# Designing an antibody Fv against Aspergillus cutinase

The target is cutinase from Aspergillus: MGASGGPKMAELVQTALKQCPDTKVVLGGYSQGAMVVHNADKKLESGQVVGAVTFGDPFKAQKPSNIDQFKTFCASGDPVCLDGGNFMAHLSYGSNAKEAAQFLAQAAGF

The starting Fv, with its heavy chain (HC) and light chain (LC) each numbered sequentially: VH: QVQLVQSGAEVRKPGASVKVSCKASGDTFTIIILSWVRQAPGQGLEWMGGILLVKGTANYAQAFQGRVTITANESTSTAYMELSSLRSEDTAIYYCARLEIEELGFEYWGAGTLVTVSS VL: DIQMTQSPSTLSASIGDRVTITCRASEGIYDSLAWYQQKPGKAPKLLIYKASNLQSGAPSRFSGSGSGTDFTLTISSLQPDDFATYYCQQFNNYRLTFGGGTKLEIK

Here is the predicted structure of the unmutated complex.
């Protein structure tokens, strides 16, 4: 998951597209998983992933260059994606699941 | 395997400063806060401050604001705590501790650094 | 800063007793509370996180409960290894605070 998580995620995307060329791939990541999404982006080619969402993302200001549609959720007070002091904000992203799913569905053409 | 290795014991005179280090080993691709917690002889635990390694942002307990500075070198996975204007009541064991933001608890602790302030 | 008040400050108990230690926060902290055990000359050891979750490797006789402002650590049947000082700590905000500690002594 650490330094190898991003490259591994990109490899899995590329394997899935090789096996199923018509599939639409989206990514999601929370906290450390958001960092994995950004690191995977560095190894992706444009168009391989049609959309991504991140939550509590320490790198939210760094738009992925190879992912067409990107949305980030950062709760007020979250110390990880903002400089806030409310650790509970970092644990609050369950309420964003519906909106995140709608965004990803739209990115995949649904 | 996470380990926190702290610098050795220090002796200082009142009015001086001390700088203590804490080197983290193990998983480095995580969102962690390295914190400093002190314990004076016969007393309880006192959180002094911490640093979010991925962003380099530090926060301090109100009681230490203005006297404590916490910095980090991400390339060496090392945090530093400097306490200035030392007084005899600053004599304590200074622990570093690792908090993974999602766990909400200090699972890993250093062995502590004894700082003695005496005239 | 959020004040954490532990009670009692000292507790005497016998092997086999059920022991209860309390911690009160000065404001609501949801379930953002941890419990630690500390023996003399040693660093604290995490026992409970998020108020009620037993840390891996901690004995099952330890349990935590509570939310909001009132929290409890329970030892169901006290063992010799449990004589130590126990601390609660809030993680509701970045300015973390510990309770004053409860020293558990042999009766």
């Amino acid at each position: 998951m650490g330094a190898s998580g991003g490259p591994k995620m990109a490899e899995l995307v590329q394997t899935a597209l090789k096996q199923c060329p018509d599939t639409k791939v989206v990514l999601g990541g929370y906290s450390q998983g958001a960092m994995v999404v950004h690191n995977a982006d560095k190894k992706l080619e444009s168009g391989q992933v049609v959309g991504a969402v991140t939550f509590g993302d320490p790198f939210k200001a760094q738009k992925p260059s190879n992912i067409d549609q990107f949305k980030t959720f950062c709760a007020s007070g979250d110390p990880v994606c903002l400089d806030g002091g409310n650790f509970m904000a970092h644990l609050s992203y369950g309420s964003n699941a519906k909106e995140a799913a709608q965004f990803l569905a739209q990115a995949a053409g649904f | 395997q996470v380990q926190l290795v702290q610098s050795g014991a220090e002796v200082r005179k009142p009015g001086a400063s001390v700088k203590v280090s804490c080197k983290a080993s193990g998983d480095t691709f995580t969102i962690i806060i390295l914190s400093w917690v002190r314990q004076a002889p016969g007393q309880g635990l006192e959180w002094m401050g911490g640093i979010l390694l991925v962003k380099g942002t530090a926060n301090y307990a109100q009681a230490f604001q203005g006297r404590v500075t916490i910095t980090a070198n991400e390339s060496t996975s090392t945090a530093y705590m400097e306490l200035s204007s030392l007084r005899s009541e600053d004599t304590a064991i200074y622990y570093c501790a690792r908090l993974e933001i999602e766990e909400l608890g200090f699972e890993y602790w250093g062995a502590g650094t004894l700082v003695t302030v005496s005239s | 800063d959020i004040q954490m008040t532990q009670s009692p400050s000292t507790l005497s108990a016998s092997i086999g007793d059920r022991v209860t230690i309390t911690c009160r926060a000065s404001e609501g902290i949801y379930d953002s509370l941890a419990w630690y055990q500390q023996k003399p000359g040693k660093a604290p050891k995490l026992l409970i996180y998020k108020a009620s979750n037993l840390q891996s490797g901690a004995p099952s006789r330890f349990s935590g409960s509570g939310s909001g402002t009132d929290f409890t650590l329970t030892i169901s049947s006290l063992q010799p290894d449990d004589f130590a000082t126990y601390y609660c700590q809030q993680f509701n905000n970045y300015r973390l605070t510990f309770g004053g500690g409860t020293k558990l002594e042999i009766k």

All structures and binding outcomes here are computer predictions, not measurements.

## Variant 1

LC Asp31→Gly and LC Leu96→Ile leave predicted binding essentially unchanged, so the starting design remains the template. LC Asp31 only grazes the target's Met88, leaving glycine little to lose, while isoleucine meets the target's Phe87 as leucine does.

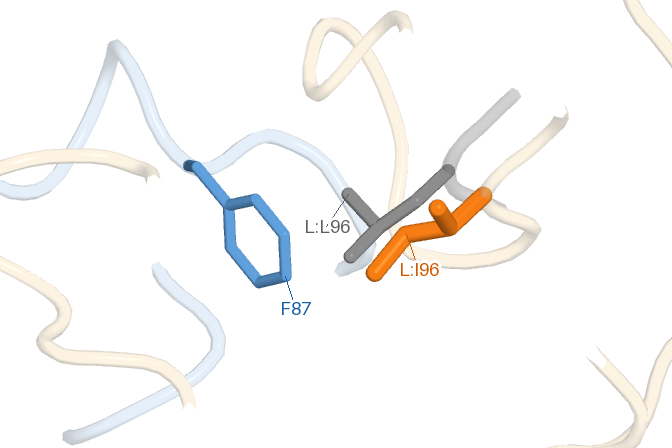
LC Leu96→Ile beside target Phe87, with the old side chain gray, the new one orange and the target blue. These views use one predicted model apiece and draw its polar contacts as dashes; the discussion ignores those that don't recur across predictions.

## Variant 2

HC Ile31→Met with HC Leu52→Pro makes a far poorer predicted binder and is dropped. The complex cannot be modelled reliably, so the cause is uncertain. Flexible methionine may fit less well than isoleucine among target Gln32, Met35, Pro58 and Val80, or proline may distort CDR-H2.

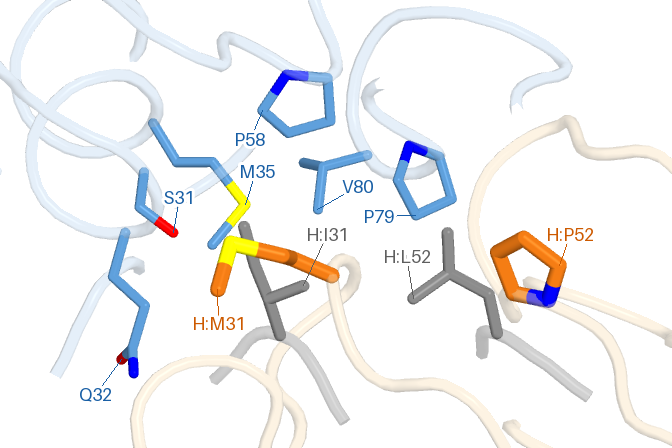
HC Ile31→Met and Leu52→Pro near target Gln32, Met35, Pro58, Pro79 and Val80.

## Variant 3

HC Lys55→Arg, LC Ser32→Leu, LC Tyr94→Phe and LC Leu96→Phe are together expected to help, and become the template. In CDR-H2, arginine keeps lysine's salt bridge to target Asp83 and hydrogen bond to the Val80 backbone, exchanging a bond to Leu82 for packing against Val80. LC Leu32 rests on target Met88, which serine only brushes, and both new phenylalanines meet Phe87. Better hydrophobic coverage may outweigh the contacts position 94 loses with target Pro79 and Gly85.

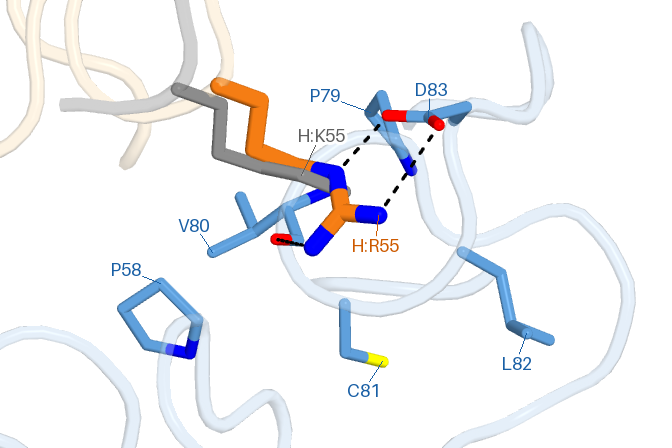
HC Lys55→Arg beside target Pro58 and the stretch from Pro79 to Asp83.

## Variant 4

Combining HC Thr28→Ser and HC Arg55→Leu gives a poorer predicted binder, and the template stands. Serine merely skims target Gly2. Leucine lies against target Pro58 and Val80 but can form neither the Asp83 salt bridge nor the bond to the Val80 backbone, which is the likelier cost.

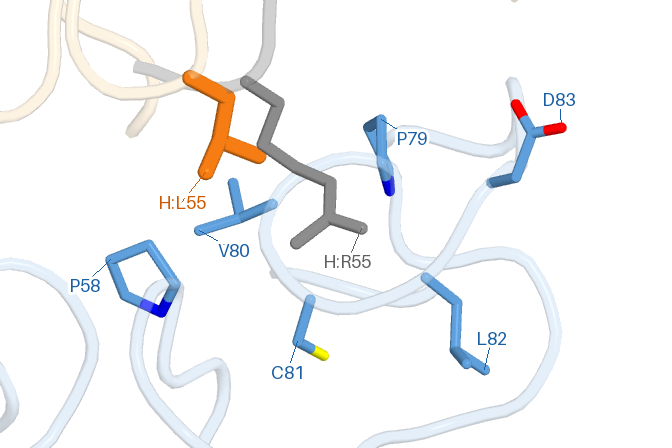
HC Arg55→Leu with target Pro58, Val80 and Asp83.

## Variant 5

HC Phe29→Arg and HC Arg55→Ile are expected to hurt and are not kept. HC Arg29 trades packing against target Gly2 and Ala3 for a hydrogen bond to Ser4. HC Ile55 hardly reaches the target and again forfeits the Asp83 salt bridge, suggesting that hydrophobic bulk cannot replace charge here.

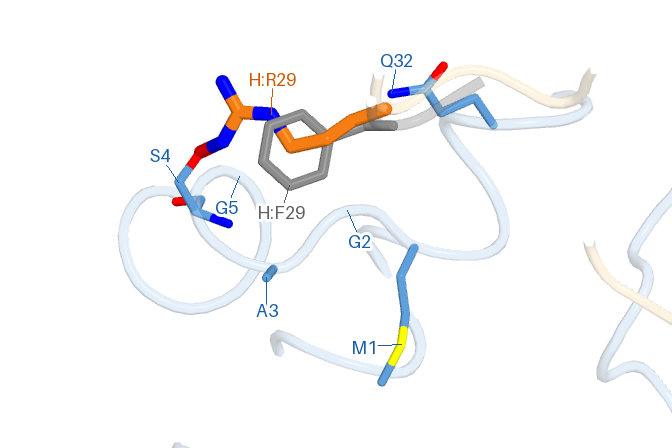
HC Phe29→Arg near target Met1 through Gly5 and Gln32.

## Variant 6

With HC Thr30→Ile, HC Thr57→Phe, HC Ile101→Val and LC Leu32→Val, the Fv is a poorer predicted binder, so the template is retained. HC Ile30 engages target Gln32 and HC Phe57 reaches Pro79. However, the shorter HC Val101 in CDR-H3 loses target His90, and LC Val32 offers Met88 a smaller surface. These shortenings may outweigh the gains, though neither is tested alone.

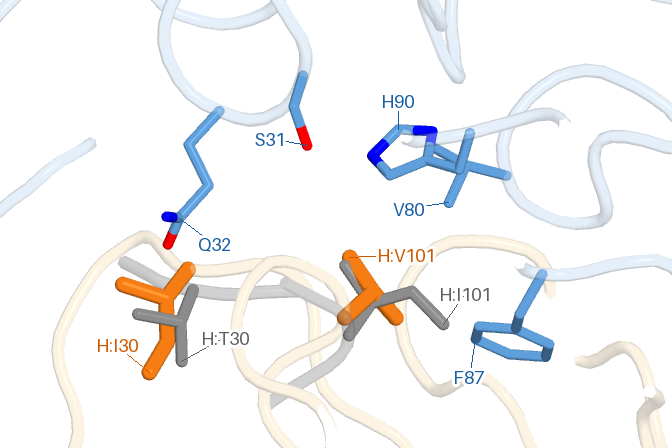
HC Ile101→Val and Thr30→Ile with target Gln32, Val80, Phe87 and His90.

## Variant 7

HC Thr30→Arg plus LC Phe91→Ala yields a better predicted binder, which becomes the template. The long arginine lies against target Gln32, where threonine makes only glancing contact, and HC Ile31 gains a backbone hydrogen bond to that glutamine. LC Phe91 is by now only loosely touching target Phe87. Removing its ring may let the light chain settle closer, since LC Leu32 now reaches target Leu91 and LC Asn92 bonds backbone to backbone with Phe87.

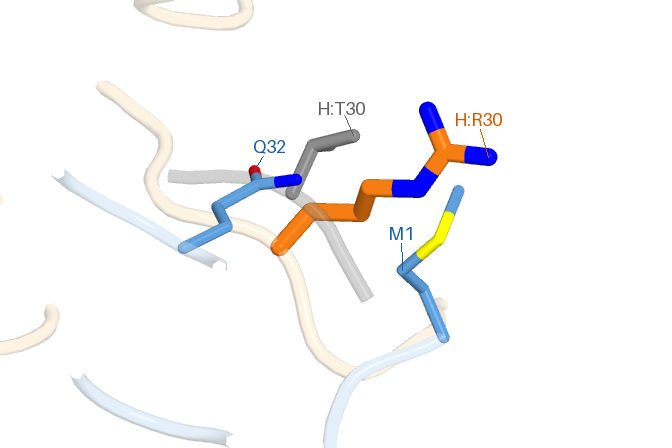
HC Thr30→Arg beside target Met1 and Gln32.

## Variant 8

Introducing HC Phe29→Tyr and HC Thr57→Pro is expected to hurt, and both are discarded. Phenylalanine contacts target Gly2, Ala3, Met35 and Asn39, whereas tyrosine keeps only Ala3, perhaps because its hydroxyl displaces the ring. Proline stays marginal to target Asp83, like threonine, but could strain the binder's backbone.

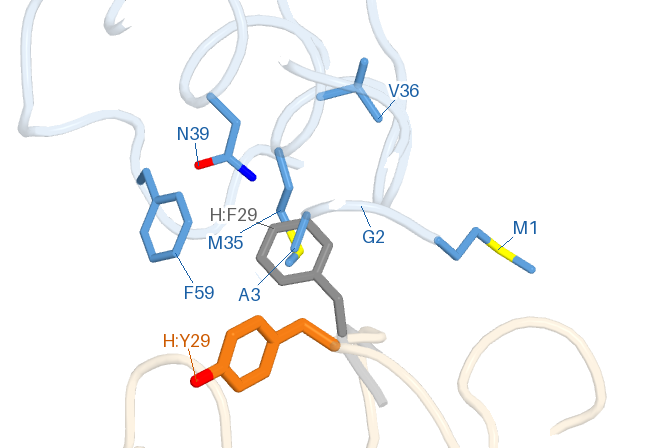
HC Phe29→Tyr among target Gly2, Ala3, Met35 and Asn39.

## Variant 9

HC Ile33→Phe and HC Arg55→Gln produce a much poorer predicted binder and are set aside. Neutral glutamine loses the salt bridge to target Asp83 and the hydrogen bonds to the Cys81 and Leu82 backbone, so polarity alone seems insufficient. HC Phe33 keeps target Phe87 and adds Pro79, though its bulk may also contribute to the decline.

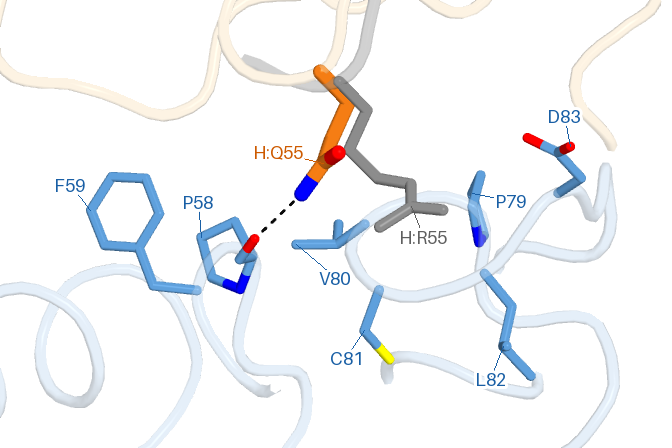
HC Arg55→Gln facing target Val80, Cys81, Leu82 and Asp83.

## Variant 10

The pair HC Phe29→Gly and LC Asn93→Arg is expected to help and is carried forward as the template. The contacts do not explain why. Glycine gives up the ring's packing against target Gly2, Ala3, Met35 and Asn39, while arginine only brushes Gly85, Asn86 and Phe87. Extra flexibility in CDR-H1 is one possibility.

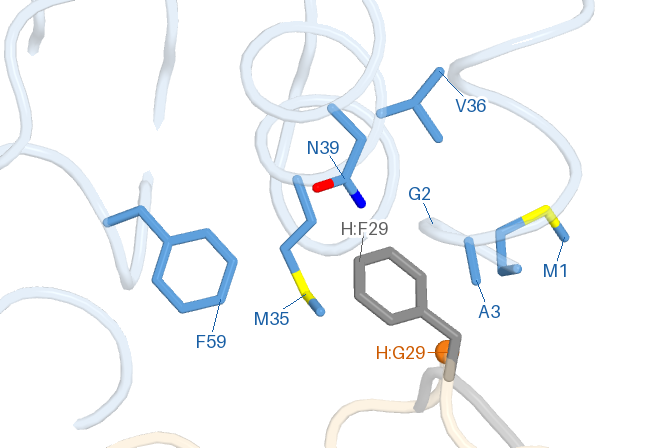
HC Phe29→Gly near target Met1, Gly2, Ala3, Met35 and Asn39.

## Variant 11

HC Leu34→Ile and LC Gln55→Glu make no appreciable difference to predicted binding, and the template is unchanged. Neither position holds a lasting contact with the target before or after mutation, which fits a neutral result.

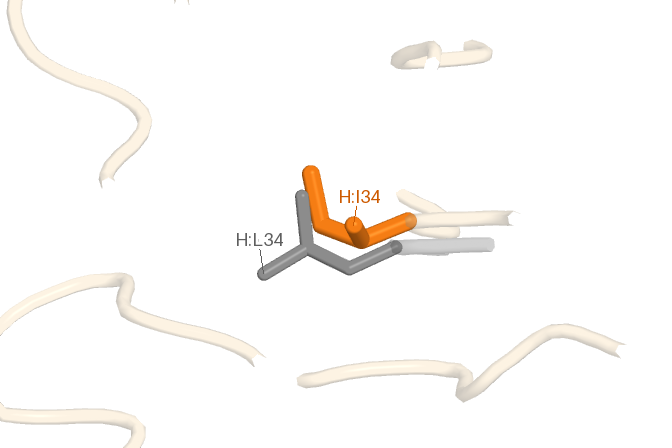
HC Leu34→Ile, with no target residue near enough to draw.

## Variant 12

Together, HC Ile31→Val, HC Thr57→Ile, HC Ile101→Gly and LC Phe94→Tyr are expected to hurt badly and are rejected. No dependable binding arrangement emerges, so any explanation is tentative. Valine shortens a side chain nestled among target Ser31, Gln32, Met35, Pro58 and Val80, while glycine removes the one against Val80 and His90. Trimming both could leave cavities on either side of Val80.

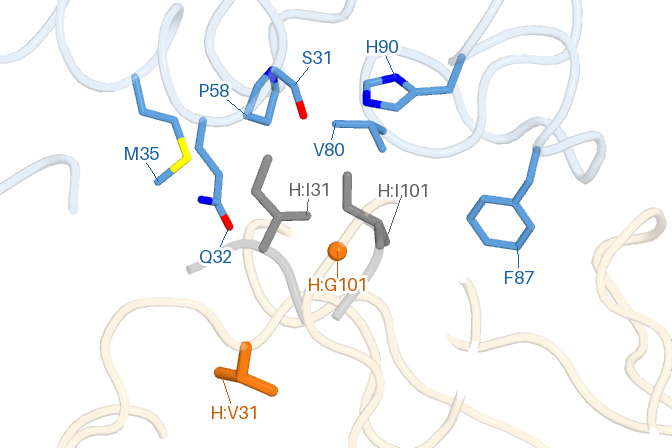
HC Ile31→Val and Ile101→Gly, overlaid on the template's pose, with target Gln32, Met35, Val80 and His90.

## Variant 13

A far poorer predicted binder results from HC Ile33→Arg and LC Arg93→Asn, and neither is adopted. Isoleucine sits against target Phe87, whereas arginine finds no stable partner, plausibly because its charge suits this hydrophobic spot poorly. LC Asn93 restores the starting residue and sheds only faint contacts, making HC position 33 the stronger suspect.

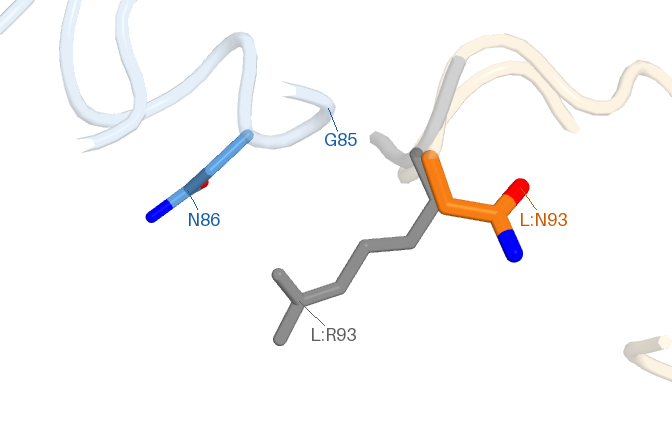
LC Arg93→Asn beside target Gly85 and Asn86.

## Variant 14

HC Arg30→Tyr, HC Ile31→Tyr, LC Asn92→Leu and LC Arg93→His give a poorer predicted binder, leaving the template in place. There are local gains: HC Tyr31 hydrogen-bonds to the target's Ser31 backbone, LC Leu92 reaches Met88, and LC His93 bonds to the Gly85 backbone. But target Gln32 loses its packing with HC position 30 and its hydrogen bonds with HC positions 31 and 102, which may matter more.

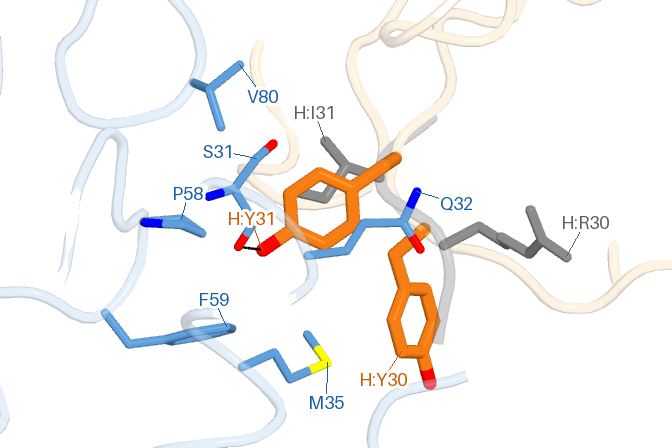
HC Ile31→Tyr and Arg30→Tyr with target Ser31, Gln32, Met35, Pro58 and Val80.

## Variant 15

The set HC Arg30→His, HC Ile31→His, LC Tyr30→Asn and LC Leu32→Phe is expected to hurt severely and is not kept. HC His30 leaves target Gln32 for Met1 and Met35. HC His31 hydrogen-bonds to target Ser31 and Gln32 but loses Pro58 and Val80, suggesting that polar bonds compensate poorly for that hydrophobic fit. Both light-chain positions keep their target partners.

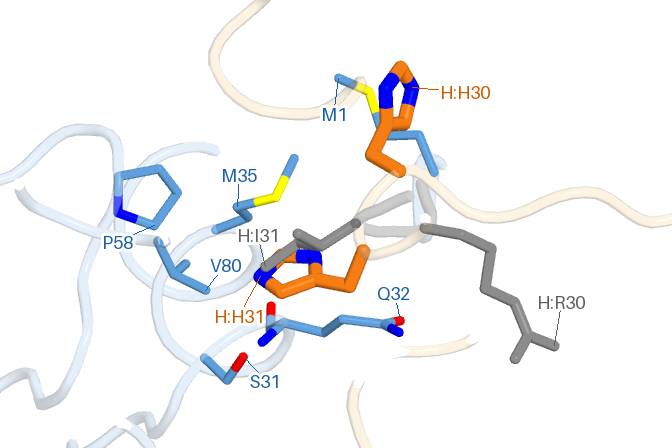
HC Ile31→His and Arg30→His with target Met1, Gln32, Met35, Pro58 and Val80.

## The final design

Variant 10 is the best overall and a far better predicted binder than the start, with moderate confidence in its modelled interface. It carries HC Gly29, Arg30 and Arg55, and LC Leu32, Ala91, Arg93, Phe94 and Phe96.

Its sequence: VH: QVQLVQSGAEVRKPGASVKVSCKASGDTGRIIILSWVRQAPGQGLEWMGGILLVRGTANYAQAFQGRVTITANESTSTAYMELSSLRSEDTAIYYCARLEIEELGFEYWGAGTLVTVSS VL: DIQMTQSPSTLSASIGDRVTITCRASEGIYDLLAWYQQKPGKAPKLLIYKASNLQSGAPSRFSGSGSGTDFTLTISSLQPDDFATYYCQQANRFRFTFGGGTKLEIK

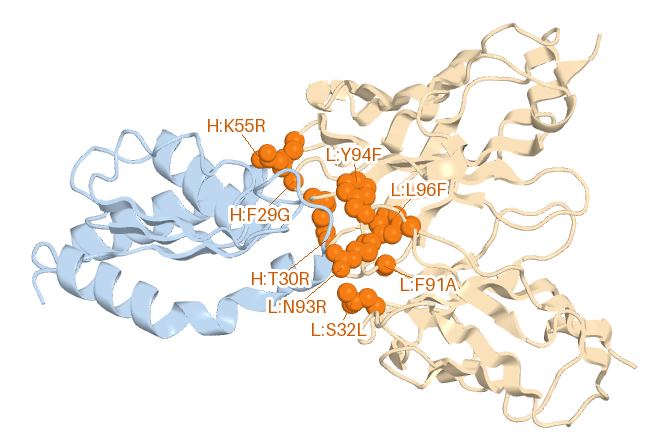
The final complex, with the target pale blue, the binder pale orange and side chains that differ from the start as orange spheres.

## What this target wants

Because mutations arrive in groups, these preferences are inferences. The predictions favor a long, positively charged side chain at HC 55, pairing with target Asp83 and donating hydrogen bonds to the adjacent backbone. They favor isoleucine at HC 31 and HC 101 around target Val80, with HC Val54 against Pro58 and Phe59. Target Gln32 is engaged by HC Arg30, the HC Ile31 backbone and HC Glu102.

Target Phe87 suits hydrophobic neighbors: HC Ile33 and Leu104, and LC Phe94 and Phe96. LC Tyr30 and Leu32 cover target Met88, while the backbones of LC 92 and 94 bond to Phe87 and Gly85. Large rings appear dispensable at HC 29 and LC 91.

The predictions argue against removing the charge at HC 55, placing charge or extra bulk at HC 33, replacing HC Ile31, and shortening HC Ile101.